The target is a DUF4160 domain-containing protein, or one domain of it: MPVVLRVNGYKFWFYEADVNGPPHVHVGREGKEAKFWLDPIREARAGRFKSFELSDIKRIIEDNHAFLLAAWESEKSKHVNS

The starting binder is an antibody Fv: VH: EVQLVESGGGLVQPGGSLRLSCAASGFTSSYDYYHWVRQAPGKGLEWVAYINVKYGKTYYADSVKGRFTISADTSKNTAYLQMNSLRAEDTAVYYCARPDTSKPSLYIYFSYWGQGTLVTVSS VL: DIQMTQSPSSLSASVGDRVTITCRASQSVIILFAWYQQKPGKAPKLLIYSATRLQSGVPSRFSGSRSGTDFTLTISSLQPEDFATYYCQQFNPFPPYTFGQGTKVEIK

Structure prediction before any mutation:
Amino acid sequence: MPVVLRVNGYKFWFYEADVNGPPHVHVGREGKEAKFWLDPIREARAGRFKSFELSDIKRIIEDNHAFLLAAWESEKSKHVNS
Amino acid sequence: EVQLVESGGGLVQPGGSLRLSCAASGFTSSYDYYHWVRQAPGKGLEWVAYINVKYGKTYYADSVKGRFTISADTSKNTAYLQMNSLRAEDTAVYYCARPDTSKPSLYIYFSYWGQGTLVTVSS
Amino acid sequence: DIQMTQSPSSLSASVGDRVTITCRASQSVIILFAWYQQKPGKAPKLLIYSATRLQSGVPSRFSGSRSGTDFTLTISSLQPEDFATYYCQQFNPFPPYTFGQGTKVEIK
Repeated sequence: MPVVLRVNGYKFWFYEADVNGPPHVHVGREGKEAKFWLDPIREARAGRFKSFELSDIKRIIEDNHAFLLAAWESEKSKHVNS
Repeated sequence: EVQLVESGGGLVQPGGSLRLSCAASGFTSSYDYYHWVRQAPGKGLEWVAYINVKYGKTYYADSVKGRFTISADTSKNTAYLQMNSLRAEDTAVYYCARPDTSKPSLYIYFSYWGQGTLVTVSS
Repeated sequence: DIQMTQSPSSLSASVGDRVTITCRASQSVIILFAWYQQKPGKAPKLLIYSATRLQSGVPSRFSGSRSGTDFTLTISSLQPEDFATYYCQQFNPFPPYTFGQGTKVEIK
């Protein structure tokens, strides 16, 4: 899946298989991966990120909330119709 | 039933200040996003400022950064644009816009607009 | 930093004509995009969101498409109520959410 957001070395993306569930985003950096719910924003899976990294990720998600929700829905629409 | 009403526009001298209000009604989501968009006479649309009320995040166009401040009062369902150090090039109709937050797919797009309020900066 | 170059700046057309308006983004990373219609003295109206999706209540003669950094609004058969100015808007993850300069569609 293409990366939809890049900030401070963090990459944010969606998996095609996940688009039928509640809105969420995957985030990765340096071989680590976490998952966050988007509505409301909360940690779903910390992966191997440390607490300060998860806090930074959460702030980035808050900064980009409307974009990430709209991007998730845009990705969902592609897979429902094609 | 969804409504946005801007107020507070008027005539002001360069260097002056003005505060615009955007009163919102009929929105039912816990997410409040407000945008200000302006349009100079005979010109196109220019995005000005944005607030994500839930997370307290604000953003400004470079042309107004340091001079304009967006804020919101959730108890009144109202957003504000405080405009300081006004210049002639700030003359425009100012629109308040909000997304349709009944659907996540629409949270970023400007589905609802007020009627606009005119700000004229002239000596 | 993303500029939207909208073309043409104006056009004249007759009722029934097919009309095409294009916005080109200065960078290739835009994934969220909208089209608006504005009539004189009125606020803009959202027509197309997510580059290709019709907003509720918008007639099916309007359509949006994307090819790379080129975004196109098409009116398949122009109606009298379609004479207006059209704006594109990009939503790069980071503000500003810039508009194109507009395309005025006038009666021929």

The site is mainly a helical stretch of the target from R59 to K78, joined by strand residues V4, L5 and V7 and loop residues including P23, D39 and I41. Binder residues carry the prefix HC (heavy chain) or LC (light chain), numbered sequentially along each chain; unprefixed residues are the target's. All structures and binding outcomes here are computed, not measured.

Each design mutates the reference, the best design so far, which is initially the starting antibody.

## Design 1

With HC Y55L and HC Y59R, is binding tightened or loosened?

Result: Seemingly neither, the prediction says. In CDR-H2, HC Y55 lies against I41, E62 and H65, whereas leucine reaches only E62. HC Y59 hydrogen-bonds to the D63 backbone, while arginine finds no lasting partner. These tyrosine contacts appear dispensable here.

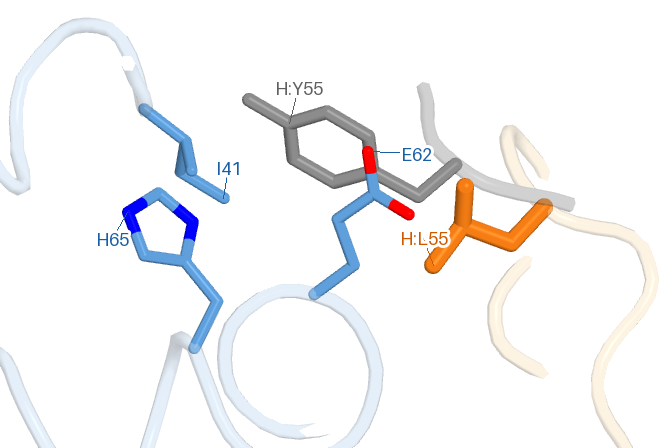
HC Y55L beside I41, E62 and H65, with the old side chain gray, the new one orange and target residues blue. In every panel, a dashed line is a polar contact in that particular model; some don't hold up in repeat predictions, and the text doesn't count them.

## Design 2

Do HC I108T and HC Y109W make the antibody bind better?

Result: No, predicted binding is far worse. In the reference, HC I108 of CDR-H3 rests on A66, F67 and A70, and HC Y109 makes no stable contact. The variant cannot be placed reliably. Polar threonine may suit this greasy patch poorly, but tryptophan's bulk could also be responsible.

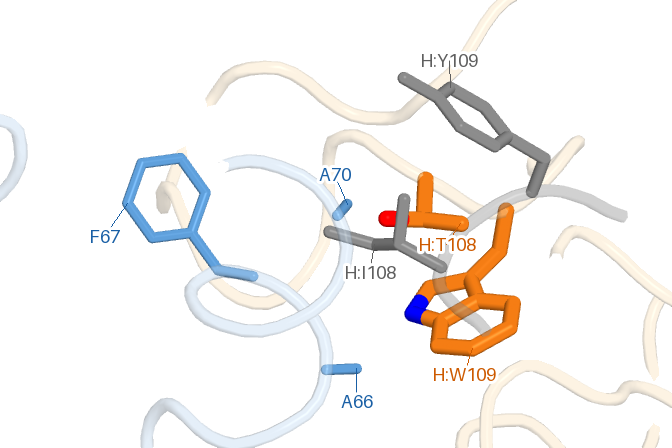
HC I108T and HC Y109W with A66, F67 and A70.

## Design 3

Is it true that LC I31L would leave binding unaffected?

Result: Yes, essentially, as modelled. The CDR-L1 isoleucine touches V4 and F67, and leucine loses its hold on them, suggesting that this packing contributes little.

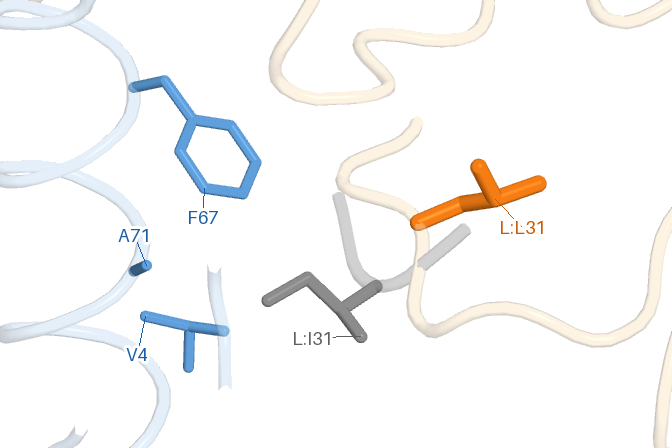
LC I31L with V4, F67 and A71.

## Design 4

Up, down or flat: binding after HC N52D?

Result: Flat, by prediction. The CDR-H2 asparagine grazes E62 and H65, and aspartate only E62. Elsewhere, HC Y33 loses its hydrogen bond to H65 and HC I108 leaves A66, at no evident net cost.

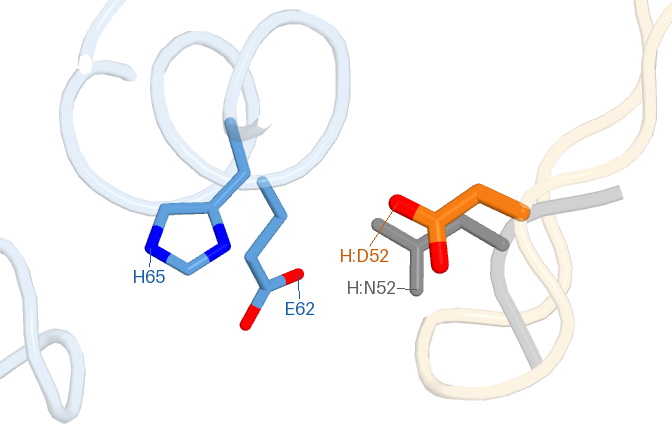
HC N52D with E62 and H65.

## Design 5

Which binds more tightly, the HC Y55M variant or the reference?

Result: Neither; their predictions look equivalent. Like leucine, methionine keeps E62 but gives up I41 and H65, so an aromatic ring seems optional here.

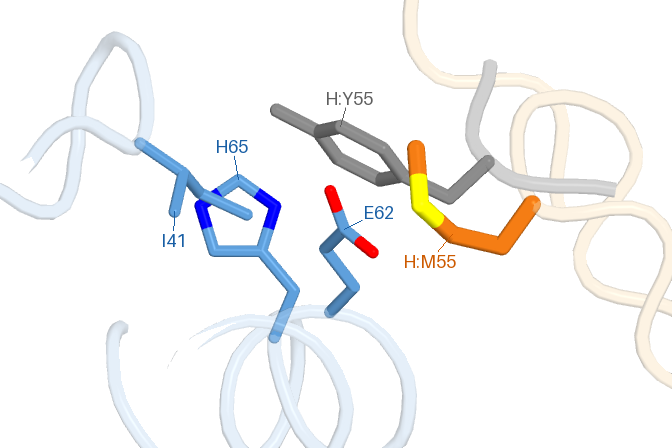
HC Y55M with I41, E62 and H65.

## Design 6

Does LC I31Y tighten binding or loosen it?

Result: Apparently neither, in the model. Tyrosine merely brushes V4, where isoleucine sits against V4 and F67. A larger side chain buys no extra packing.

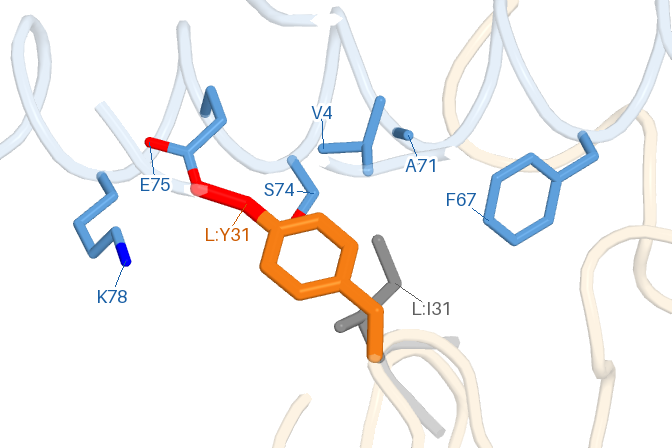
LC I31Y with V4, F67, S74 and K78.

## Design 7

Do HC Y31R and HC P104Y improve binding?

Result: Yes, predicted binding goes up, and this becomes the reference. In CDR-H1, arginine replaces tyrosine's hydrogen bond to D39 and its packing on D39 and H65 with a salt bridge to D39. In CDR-H3, HC Y104 keeps proline's contacts with L69 and E73, extends to P23 and D39, and hydrogen-bonds to D39. Either mutation, or both, could supply the gain.

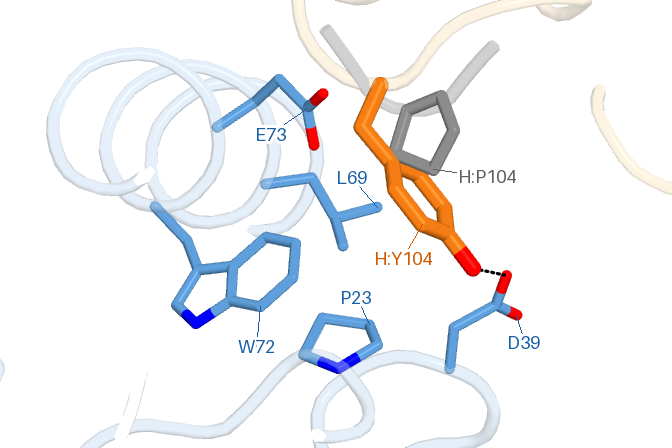
HC P104Y with P23, D39, L69, W72 and E73.

## Design 8

Would HC Y104N leave binding unchanged?

Result: No, predicted binding drops sharply. Tyrosine spans P23, D39, L69 and E73, but asparagine yields no trustworthy binding arrangement. It can still form hydrogen bonds, yet probably lacks the reach and nonpolar surface to cover this patch.

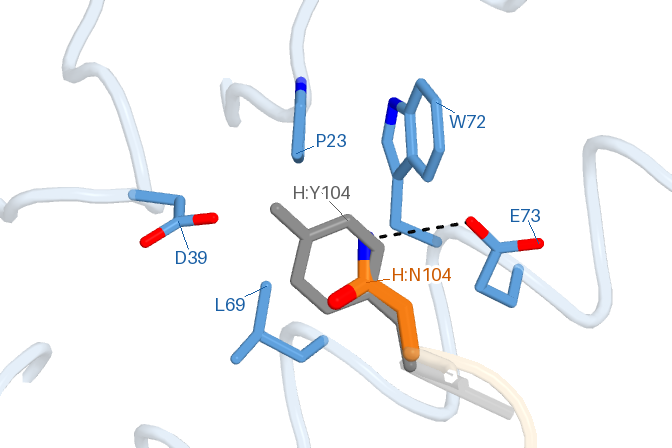
HC Y104N with P23, D39, L69 and E73.

## Design 9

After HC Y107W, is binding up, down or flat?

Result: Flat, as computed. Either ring at this CDR-H3 position lies on A66 and L69. HC Y33 and HC Y50 gain hydrogen bonds to the target's backbone, while HC R31 loses its salt bridge and HC Y33 its bond to H65. These shifts may cancel.

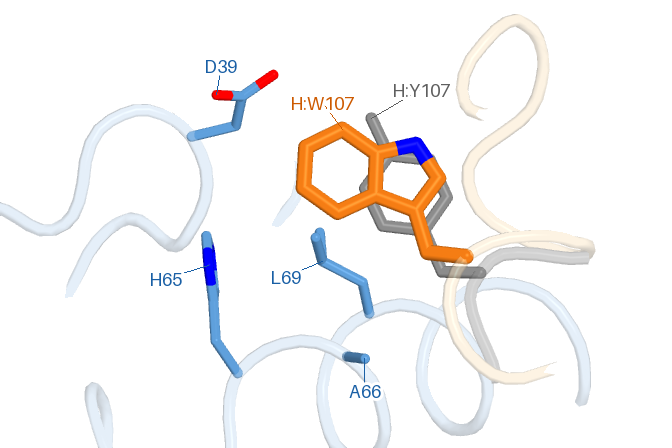
HC Y107W with H65, A66 and L69.

## Design 10

Compare the reference with a variant carrying HC S105A and LC I31D: which binds more tightly?

Result: The variant is predicted to, and it becomes the reference. In CDR-H3, alanine touches E73 just as serine does. LC D31 leaves V4 for glancing contact with S74 and K78, while LC I30 settles against A71. An acid near a lysine is plausibly helpful, but the mutations' contributions cannot be separated.

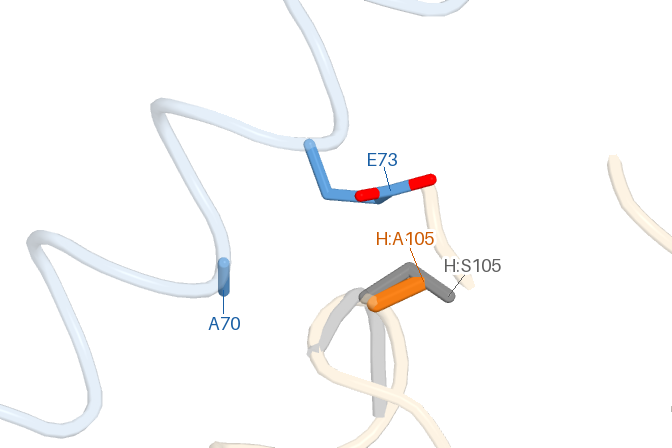
HC S105A with A70 and E73.

## Design 11

With HC Y33V and HC A105Y, is binding tighter or looser?

Result: Much looser, by the look of the model. HC Y33 in CDR-H1 hydrogen-bonds to H65 and leans on A66; valine does neither. HC Y105 touches only E73, as alanine does. Other designs shed the H65 bond harmlessly, so lost ring packing or crowding by the new tyrosine seems likelier.

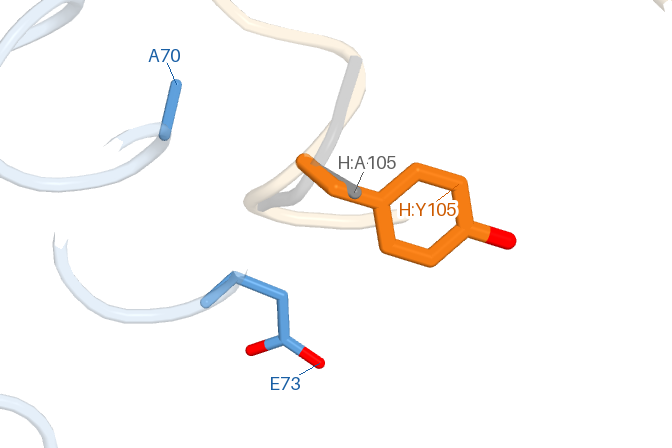
HC A105Y with A70 and E73.

## Design 12

Is the antibody a better binder with HC Y55K and LC P93I?

Result: No, it is predicted to bind worse. Lysine gives up tyrosine's contacts with I41, E62 and H65, and HC K57 loses a salt bridge to E62. In CDR-L3, isoleucine loses proline's contact with F67. The new charge may fit badly, or the loop may need proline's rigidity.

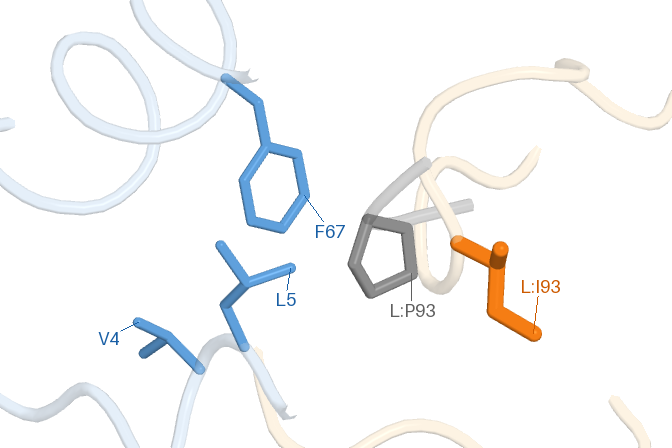
LC P93I with V4, L5 and F67.

## Design 13

Is it true that LC I30L makes no difference to binding?

Result: Yes, essentially none is predicted. Isoleucine in CDR-L1 touches A71; leucine adds V4 and F67, and LC F91 also reaches F67. More contact does not automatically improve a design.

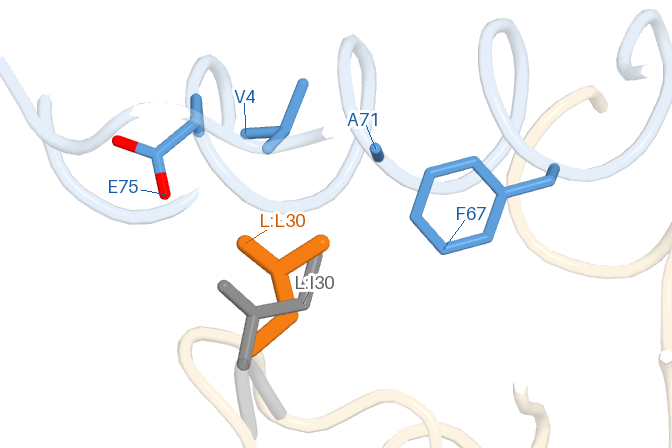
LC I30L with V4, F67 and A71.

## Design 14

Up, down or flat: binding after LC L32Q and LC P93A?

Result: Far down, by prediction. Glutamine in CDR-L1 keeps leucine's contacts with F67, A70 and A71 and adds a hydrogen bond to the F67 backbone. Alanine, like proline, touches F67, though LC I30 leaves A71. The contacts hardly explain the drop; burying a polar amide or loosening CDR-L3 might.

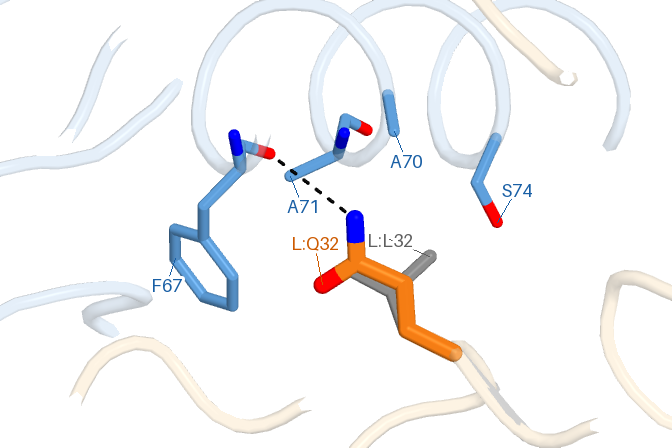
LC L32Q with F67, A70 and A71.

## Design 15

Which binds more tightly, the current reference or its HC N52D variant?

Result: The variant, in the prediction, and it becomes the reference. Aspartate, like asparagine, only skims E62 and H65. HC R31 trades its D39 salt bridge for a hydrogen bond to H65, and LC I30 gains F67, while HC Y33 loses its H65 bond and HC K57 its E62 bridge. No clear cause emerges. The same mutation is neutral in design 4, so its effect seems to depend on the surrounding sequence.

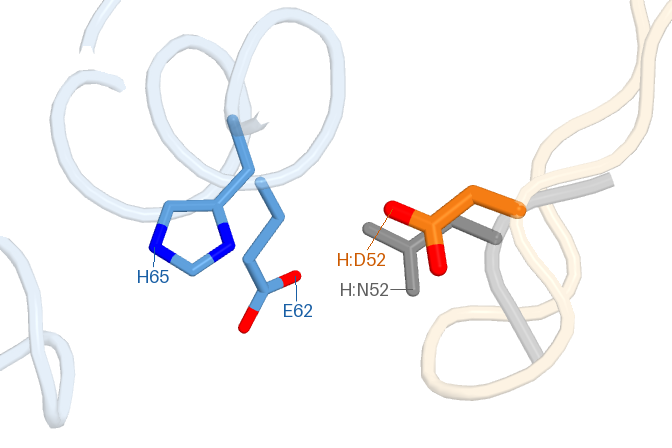
HC N52D with E62 and H65.

## Design 16

Does LC L32E tighten or loosen binding?

Result: It loosens predicted binding greatly. Leucine nestles against F67, A70 and A71, whereas the glutamate variant has no dependable placement. Burying a charge on this nonpolar face is probably costly, which fits the glutamine result too.

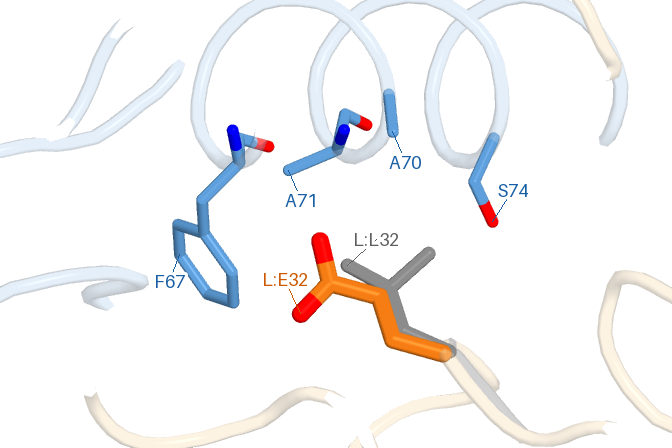
LC L32E laid onto the earlier design's pose, with F67, A70 and A71.

## Design 17

Does HC Y104K make the antibody bind better?

Result: No, modelled binding is far worse. In this reference, tyrosine covers P23, D39, L69 and W72 and hydrogen-bonds to D39. Lysine swaps W72 for E73 and forms a salt bridge with D39. A flexible, charged chain apparently cannot replace the ring, even with a matching charge nearby.

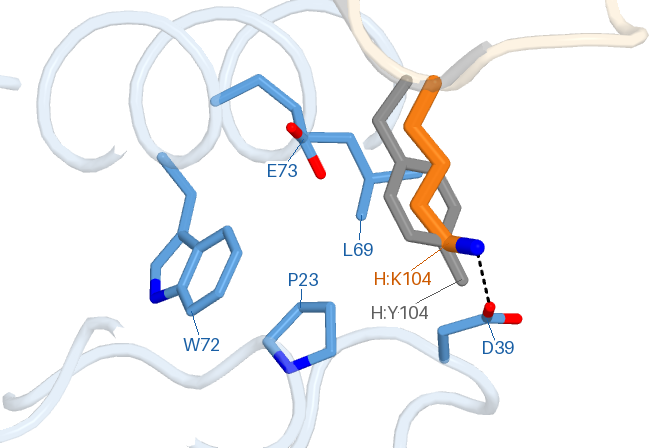
HC Y104K with P23, D39, L69, W72 and E73.

## Design 18

Would HC Y104W and LC D31Y leave binding unaffected?

Result: No, predicted binding drops. Tryptophan keeps tyrosine's contacts, including the D39 hydrogen bond, and adds E73. LC D31 forms a salt bridge with K78 in this reference, which the new tyrosine exchanges for packing on V4. Losing that bridge may be the cost, though tryptophan could also fit less well.

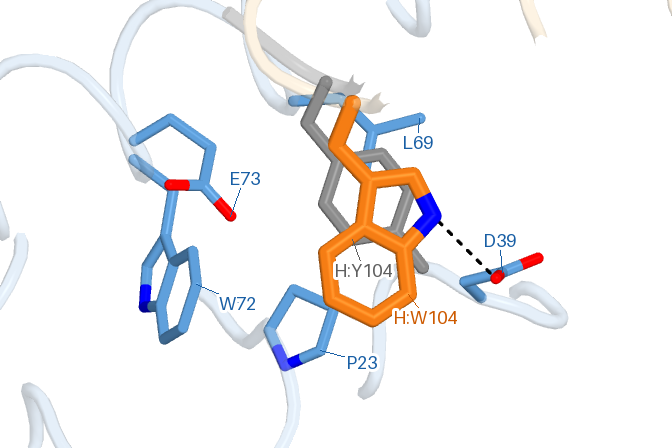
HC Y104W with P23, D39, L69, W72 and E73.

## What the target wants

Design 15 is the best overall, carrying HC Y31R, HC N52D, HC P104Y, HC S105A and LC I31D. It is predicted to bind far better than the starting antibody, with a confidently modelled interface.

Its sequence is: VH: EVQLVESGGGLVQPGGSLRLSCAASGFTSSRDYYHWVRQAPGKGLEWVAYIDVKYGKTYYADSVKGRFTISADTSKNTAYLQMNSLRAEDTAVYYCARPDTSKYALYIYFSYWGQGTLVTVSS VL: DIQMTQSPSSLSASVGDRVTITCRASQSVIDLFAWYQQKPGKAPKLLIYSATRLQSGVPSRFSGSRSGTDFTLTISSLQPEDFATYYCQQFNPFPPYTFGQGTKVEIK

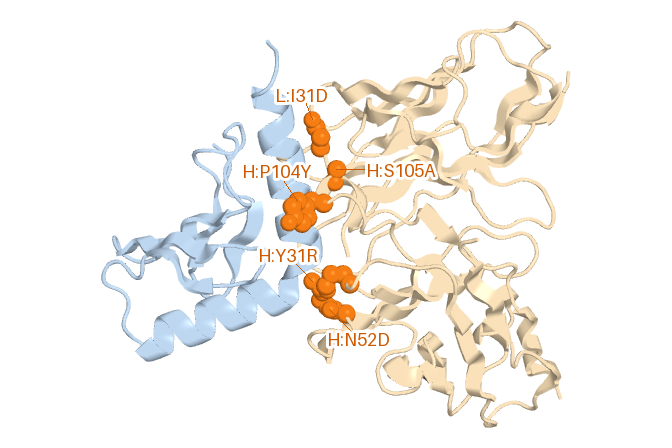
The final complex, with the target pale blue, the binder pale orange and side chains that differ from the start as orange spheres.

The predictions favor nonpolar cover for the helix face formed by A66, F67, A70 and A71, supplied by LC L32 and HC I108, with an aromatic HC Y107 over A66 and L69. They also favor HC Y104, whose ring spans P23, L69 and W72 while it hydrogen-bonds to D39. These positions appear to carry the interface, with LC P93 and the untested LC F94 covering the strand around L5.

At the edges, the favored design places LC D31 opposite K78, HC R31 by H65 and HC K57 opposite D63, and includes HC D52 and a small HC A105. HC Y55 tolerates leucine or methionine, and LC I30 tolerates leucine.

The predictions argue most directly against a charge replacing LC L32, and against asparagine or lysine replacing HC Y104. Replacing HC Y33, HC I108 or LC P93 also looks risky, although that evidence comes only from paired mutations. An added hydrogen bond or salt bridge does not seem to compensate for making these nonpolar contacts polar.